A flat stretch of protein surface poses a mixed chemical problem. An exposed strand offers backbone groups for hydrogen bonding, nonpolar side chains offer a patch to cover, and nearby charges must be accommodated or left in water. A bacterial arginine repressor presented such a site to a 67-residue minibinder. All structures and binding effects described here were predicted by computation, and none was measured at the bench.

Target sequence: MKNRRHEAILEIITEQPVATQELLITLLGERGIKTTQATLSRDIQQLSLVKQRDENGVYRYSLPAAAAAEKSLFEEAVISVDYAMNTIVLKCRAGMAQGTCAAIDSVEHQGIVGTIAGDDTIFILVRSEADAKKLSKKFRSELFPRR

Starting binder sequence: RRRLRSLSFFASGRVGGRRESVRLRVPYDPDESFREPAREMARQLRARGFSREDAQAIADLAARLAQ

Predicted complex (target, then binder):
Amino acid sequence: MKNRRHEAILEIITEQPVATQELLITLLGERGIKTTQATLSRDIQQLSLVKQRDENGVYRYSLPAAAAAEKSLFEEAVISVDYAMNTIVLKCRAGMAQGTCAAIDSVEHQGIVGTIAGDDTIFILVRSEADAKKLSKKFRSELFPRR
Amino acid sequence: RRRLRSLSFFASGRVGGRRESVRLRVPYDPDESFREPAREMARQLRARGFSREDAQAIADLAARLAQ
Repeated sequence: MKNRRHEAILEIITEQPVATQELLITLLGERGIKTTQATLSRDIQQLSLVKQRDENGVYRYSLPAAAAAEKSLFEEAVISVDYAMNTIVLKCRAGMAQGTCAAIDSVEHQGIVGTIAGDDTIFILVRSEADAKKLSKKFRSELFPRR
Repeated sequence: RRRLRSLSFFASGRVGGRRESVRLRVPYDPDESFREPAREMARQLRARGFSREDAQAIADLAARLAQ
């Protein structure tokens, strides 16, 4: 479940380089979100943020999937969505399926029996083909928004 | 010559109204069938409270990932 503070954190670190929790607290405060360093430390862990050098060599907080954090980890990791019968198939970039699966697991999706992830593939088991089709369509709209 | 290895999987689902997540490590010999590893995976899932049917279905999907 995303919350308002988590969304603001992701927006801020995308808009500008942030290398310290103190700066992030200040920038959140400018947006009307008061927090503490202890709370922010937990948020960083929950969002899986890391400090990495970007393409210009500047250390900054970012999502672990890539140096650029302009998109959600889910959008960056998942290459395709399909389904067969009662199984949804997500193809991911190499090595990213298990982390992406954990992110999917952190969000309540009605009807999921279970999920399993290897290196580059996630299977999501649901009870019926109708459920698989519906959930696949939802994932596609979230990952590949067009008009 | 045989090559012994293990495979890791991340499995998740709801059991009794609560979310269960587990990393599964199973022995895997690429020159042998995945039947014994799949049975072990199903046993581990049932130990976590998954139904026999759900544990088997998840283990079958893992077998497809191993191929």

The binder's first strand paired with the target's strand at T115 and A117. Its second strand faced the target's Q98, D105 and E108, and its second helix lay across the target's I116, F123 and L125. Each step made one or more swaps in the best binder so far, the running best.

In the first step, binding with F10W, S21H and F50V was predicted to improve. On the first strand, W10 kept phenylalanine's packing against the target's Q98, C101 and A102, and its indole added a hydrogen bond to the target's D105. On the second strand, H21 rested against D105 where serine had hydrogen-bonded to it, while loop residue V50 made no lasting contact. The binder's S12 and R14 also gained hydrogen bonds to the target's backbone. No swap could be credited alone, and all three were carried forward.

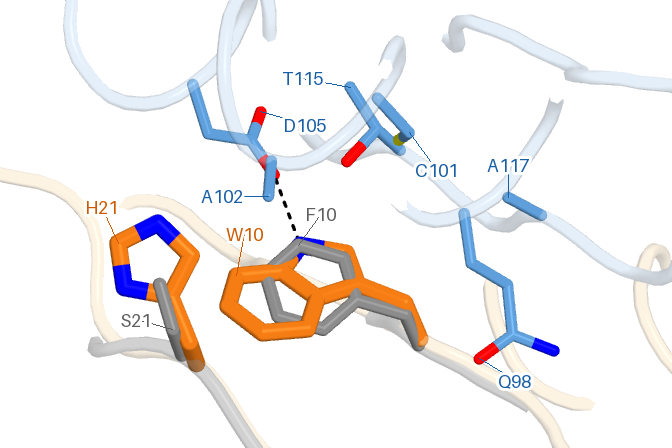
F10W and S21H near the target's Q98, C101, A102 and D105, with old side chains in gray, new ones in orange and target residues in blue. Dashes in these pictures mark polar contacts in a single prediction; a bond that most other predictions lack is treated as absent in the text.

Introduced into the running best, the reversal W10F produced no net change in predicted binding. Phenylalanine gave up the hydrogen bond to the target's D105 but kept the packing and the backbone pairing, which suggested that the indole's bond was worth little. W10 stayed.

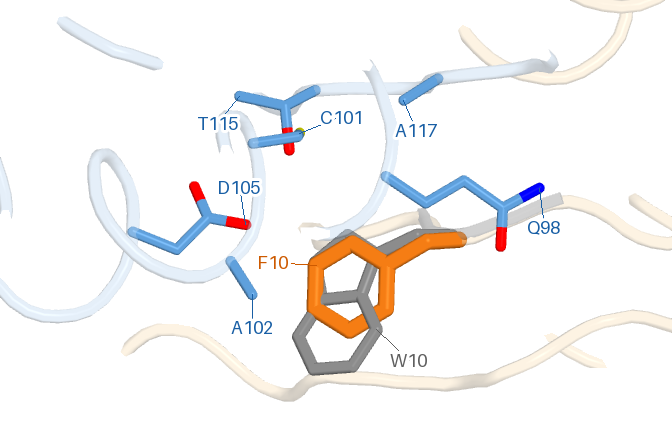
W10F beside the target's Q98, C101, A102 and D105.

With L65V, near the end of the second helix, computed binding was diminished. Leucine had reached the target's I116, A117, T121 and F123, whereas valine reached only F123, and the binder's L61 and A62 each lost a contact too. The shorter side chain probably could not span the gap, and the swap was dropped.

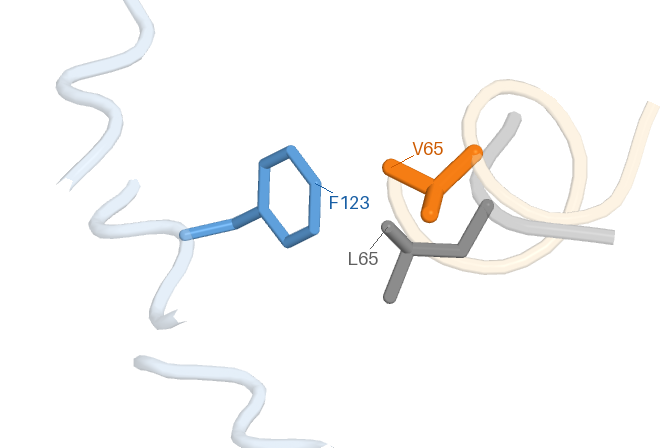
L65V near the target's F123, with the old binder laid onto the new pose.

For G13L, I58F and R64Y together, the prediction was worse binding. On the second helix, F58 extended from the target's G114 to T115, I116 and L125, and Y64 settled against the target's F123. On the first strand, however, L13 only grazed the target, S8 lost its hydrogen bond to the target's Q98, and W10 lost its contacts with the target's A102 and D105. Added bulk may have disturbed the strand's seating, though the responsible swap was not isolated. None was kept.

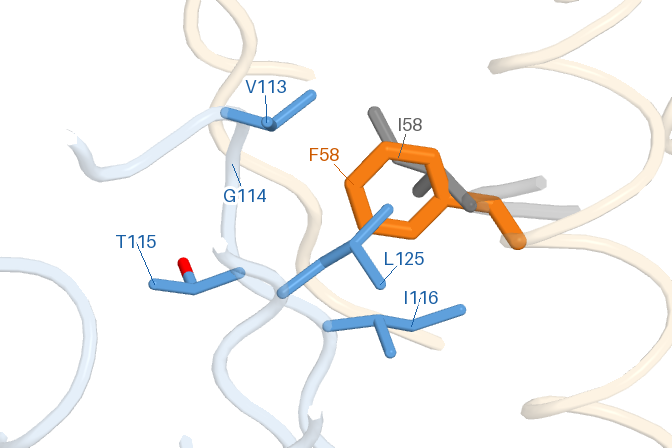
I58F beside the target's G114, T115, I116 and L125.

Binding with A11M, on the first strand, was predicted to worsen. Like alanine, methionine only brushed the target's T115 and I116, and the binder's R14 lost its backbone hydrogen bond to the target's V113. The longer side chain apparently bought no useful packing, and A11 remained.

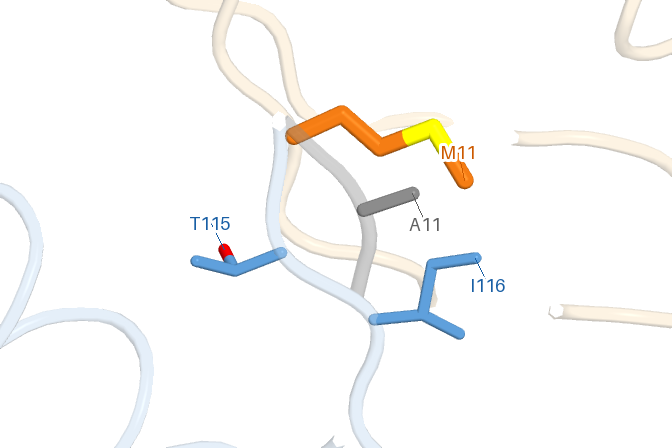
A11M near the target's T115 and I116.

Placed in the second strand, R19D produced a loss in predicted binding, and the complex could no longer be modelled with confidence. Arginine had lain against the target's D105 and I112 and formed a salt bridge with D105. Aspartate would bring a negative charge toward the target's acidic D105 and E108, so repulsion was a plausible addition to the lost pairing. R19 was retained.

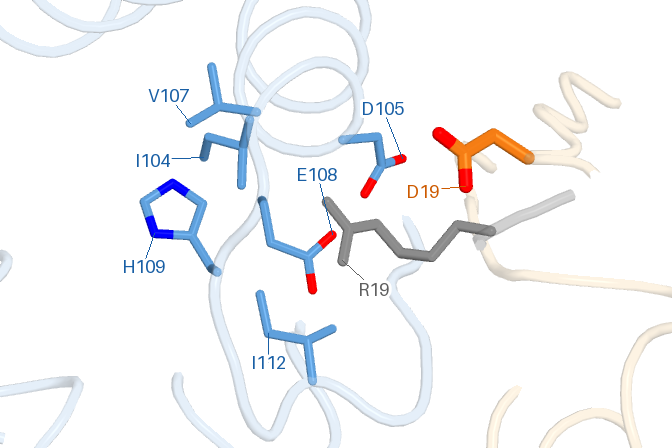
R19D near the target's D105, E108 and I112, with the variant laid onto the earlier design's pose.

The first-strand mutant F9Y left computed binding essentially preserved. The ring moved from the target's I116 to G118, while the binder's R14, A62 and L65 each gave up a contact. The interface seemed to tolerate this rearrangement without profiting from it, and F9 stayed.

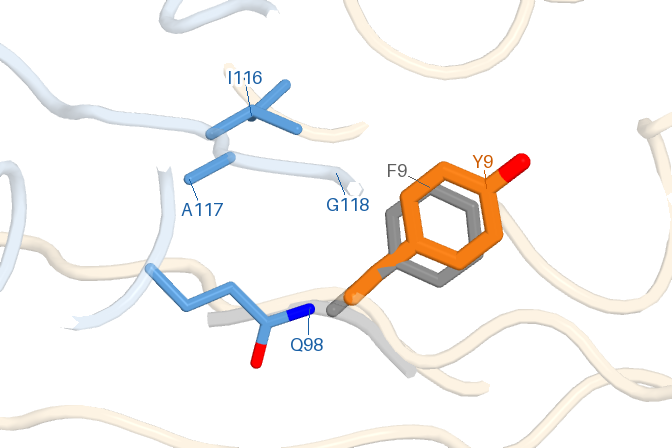
F9Y beside the target's I116, A117 and G118.

For I58L, in the second helix, the call was better predicted binding. Isoleucine had packed only against the target's G114, but leucine also covered T115, I116 and L125, although the binder's L61 ceded its own contact with I116. The two residues are isomers, so the gain pointed to shape: branching one carbon farther from the backbone probably put leucine's methyl groups within reach of the nonpolar patch. L58 joined the running best.

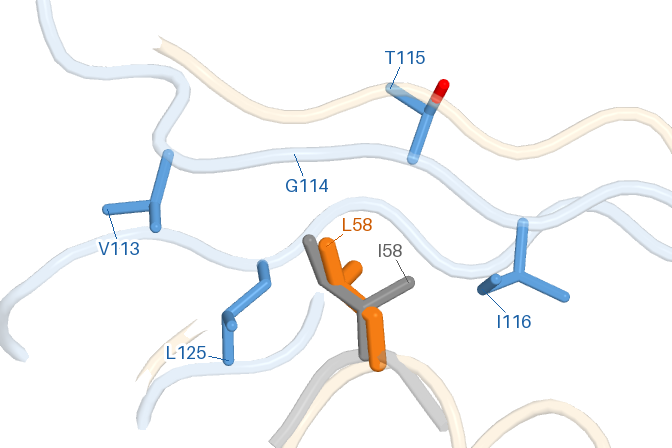
I58L against the target's G114, T115, I116 and L125.

Binding with L65Q was predicted to worsen sharply. Of leucine's four partners on the target, I116, A117, T121 and F123, glutamine kept only the last, and its amide made no hydrogen bond to the target. In this setting, nonpolar contact appeared to have been surrendered with nothing in return. The swap was set aside.

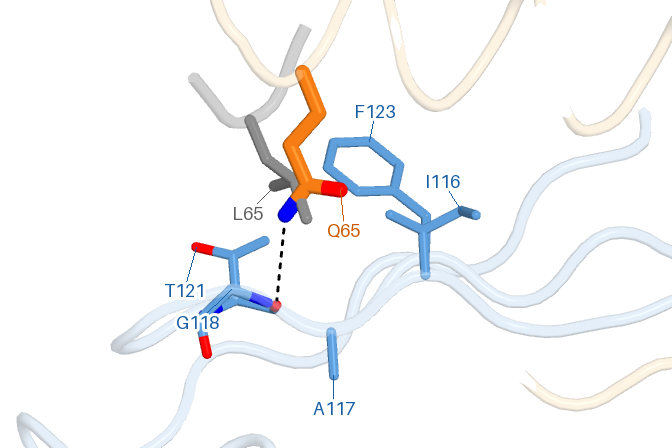
L65Q near the target's I116, A117, G118, T121 and F123.

Introduced across the two strands, W10Q, S12Q and R19Y produced a large loss in predicted binding. The binder shifted along the target's strand, so that Q10 paired with the target's T115 and the binder's S8 took over the pairing with the target's A117. Q12 lacked serine's hydrogen bonds to the target's D105 and T115, and Y19 lacked arginine's salt bridge to D105. Removing these anchors at once probably let the strand slip out of register. All three swaps were discarded.

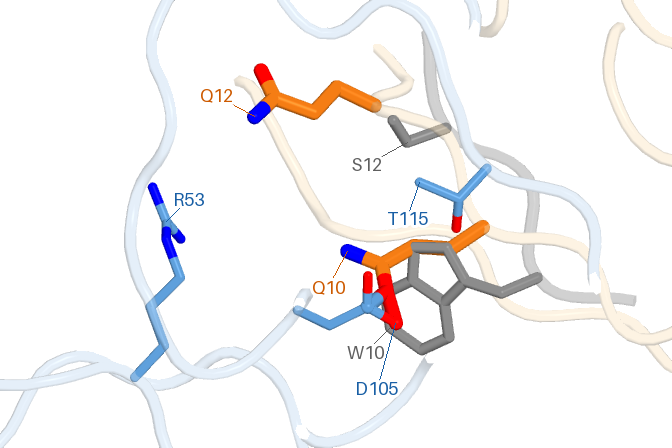
W10Q and S12Q with the target's R53, D105 and T115, the old binder laid onto the new pose.

In the mutant carrying R23N, D54T and R64A, computed binding was about preserved. On the second strand, N23 lost arginine's hydrogen bond to the target's Q98. On the second helix, T54 still touched the target's V113 but had no salt bridge to the target's R127, and A64 packed against the target's F123. The binder's F9 and A11 gained contact with the target's I116. Either the lost polar links mattered little or the new packing offset them, and the running best was unchanged.

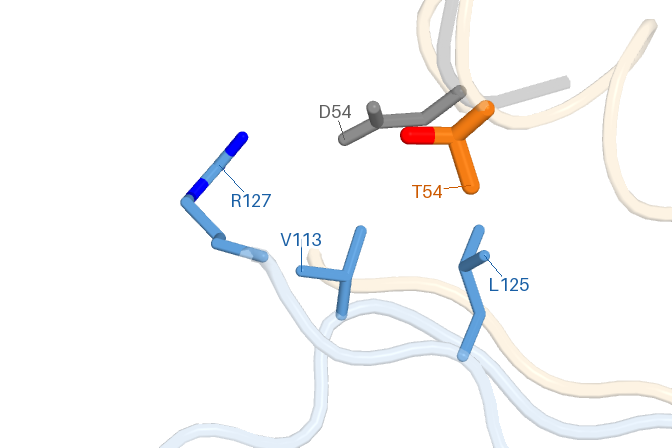
D54T beside the target's V113, L125 and R127.

For L61V, in the second helix, the prediction was far worse binding. Leucine had bridged the target's T87, F123 and L125, while valine touched only F123, and the binder's L58 and L65 each lost a contact as well. Valine is shorter and less comfortable in a helix, and it probably left the middle of the nonpolar patch poorly covered. L61 was kept.

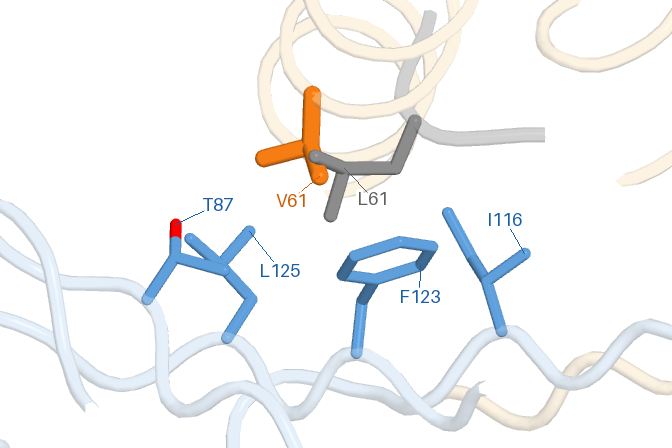
L61V near the target's T87, I116, F123 and L125.

Binding with W10R, on the first strand, was predicted to improve. Arginine gave up the target's C101 but still packed against Q98 and A102, kept the backbone pairing with A117, and replaced the neutral hydrogen bond to D105 with a salt bridge. Since phenylalanine and tryptophan had performed alike, the positive charge was the likely advantage, carried on a chain long enough to preserve most of the packing. R10 was carried forward.

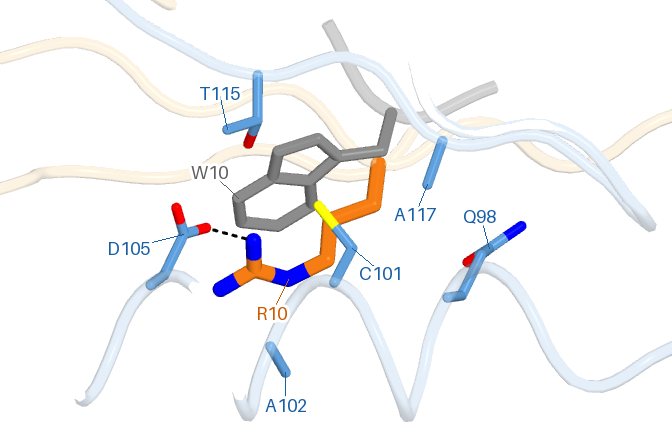
W10R beside the target's Q98, A102 and D105.

Introduced into this running best, G13A, R23I and L65Q produced a gain in predicted binding. A13 and I23, on the two strands, made only glancing contact. Leucine at 65 had by now been touching just the target's T121 and F123, and glutamine kept both while hydrogen-bonding to the target's backbone at I116, G118 and T121. The same swap had fared badly when its amide found no partner, so its value seemed to depend on its surroundings, which now included R10, A13 and I23. The contacts did not reveal what allowed the new geometry or how the credit divided. All three swaps were kept.

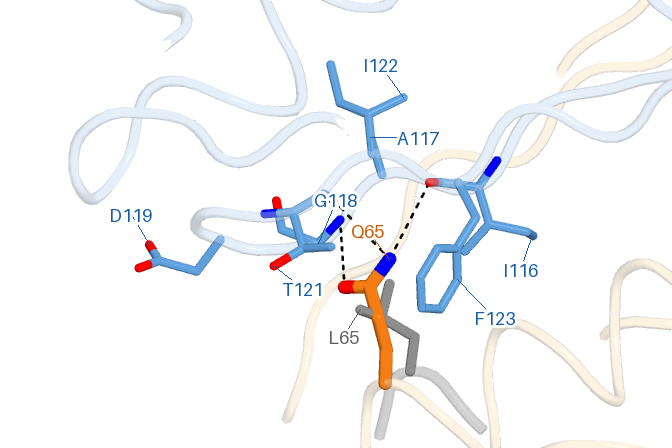
L65Q beside the target's I116, G118, T121 and F123.

With R10M, L58H and L61M, computed binding was greatly diminished, and no reliable pose emerged. The swaps removed the first strand's salt bridge to the target's D105 and replaced both helix leucines over the target's L125, one with a polar ring. Any of these changes could have contributed, and none was adopted.

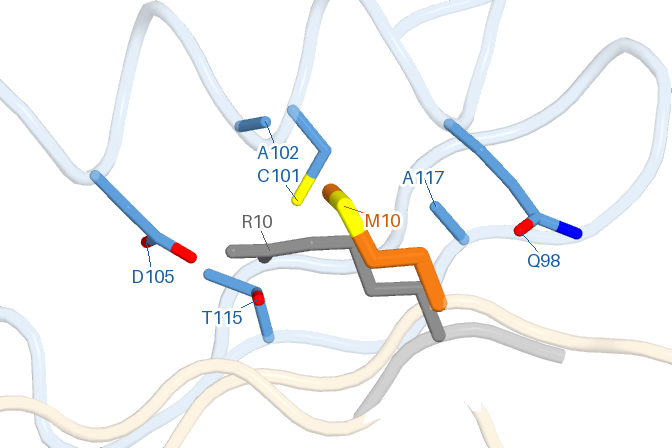
R10M near the target's Q98, A102 and D105, with the variant laid onto the earlier design's pose.

For the second-strand reversal H21S, the prediction was little or no difference in binding. Neither residue held a lasting contact with the target at this stage, which fitted the indifference. H21 remained.

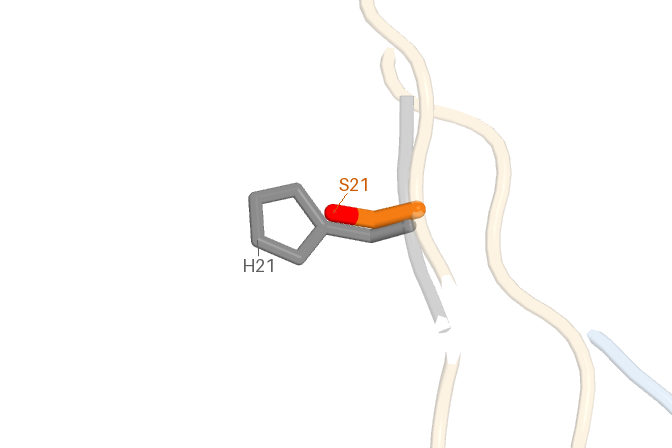
H21S, with no target residue close enough to be drawn.

Binding with D54N, A62V and R64F, all in the second helix, was predicted to worsen greatly. N54 lost the salt bridge to the target's R127, V62 still packed against the target's I116, and F64 found no steady partner. The binder's Q65 also lost its hydrogen bonds to the target's I116 and G118. Because the salt bridge had been lost earlier without net harm, crowding that displaced Q65 was a reasonable but untested explanation. The swaps were dropped.

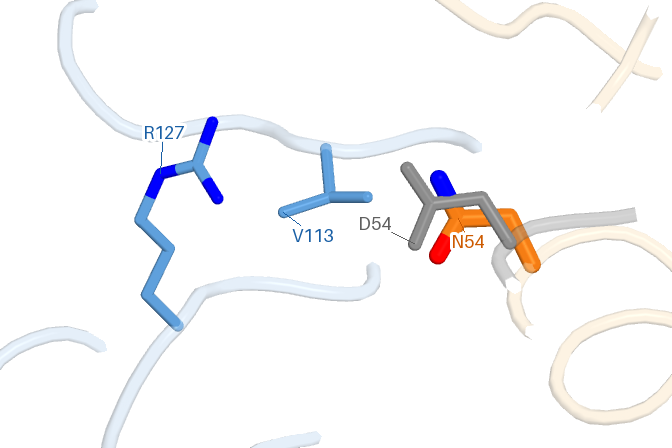
D54N beside the target's V113 and R127.

Introduced together, F9E, D54Y and L58I produced a large loss in predicted binding and left the binder's placement uncertain. They put a charge where the first strand had packed against the target's G118, removed the helix's partner for the target's R127, and undid the favorable leucine at 58. Their separate effects could not be distinguished, and none was kept.

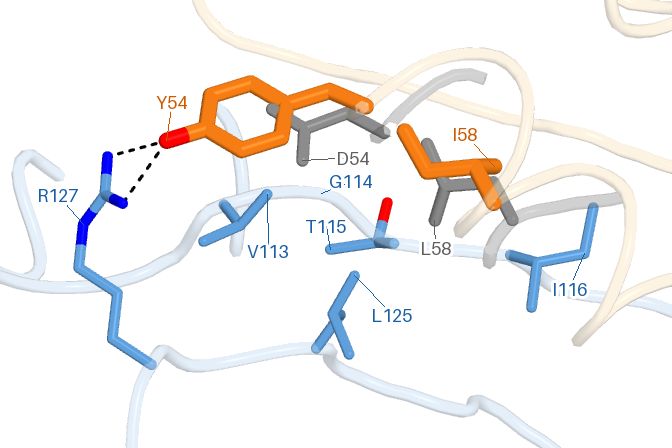
L58I and D54Y near the target's V113, I116, L125 and R127.

The best design overall was therefore the one completed by G13A, R23I and L65Q, which also carried F10R, S21H, F50V and I58L relative to the start. Its interface was modelled with confidence, and its predicted binding was far better than the starting binder's.

Final binder sequence: RRRLRSLSFRASARVGGRREHVILRVPYDPDESFREPAREMARQLRARGVSREDAQALADLAARQAQ

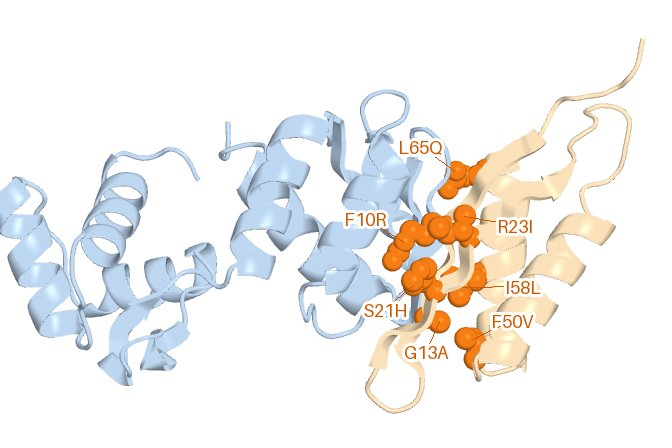
The whole final complex, with the target in pale blue, the binder in pale orange and side chains that differ from the start as orange spheres.

The predictions favored a binder whose first strand paired through residues 10, 12 and 14 with the target's A117, T115 and V113. Around the target's acidic D105 and E108, they favored arginines at binder positions 10, 14 and 19, with the small hydroxyl side chain of S12 between them. Over the target's I116, F123 and L125, they favored leucines at 58 and 61 beside a small A62. Position 65 suited a side chain with reach, either leucine or, where its amide could bond to the target's backbone, glutamine.

Binder position 21 was permissive, and positions 23, 54 and 64 tolerated one joint change. The predictions argued against an acid at 19, methionine at 11, and β-branched residues in place of leucine at 58, 61 or 65. They also disfavored stripping several polar anchors from the strands at once, or setting an amide against the nonpolar patch with no hydrogen-bond partner.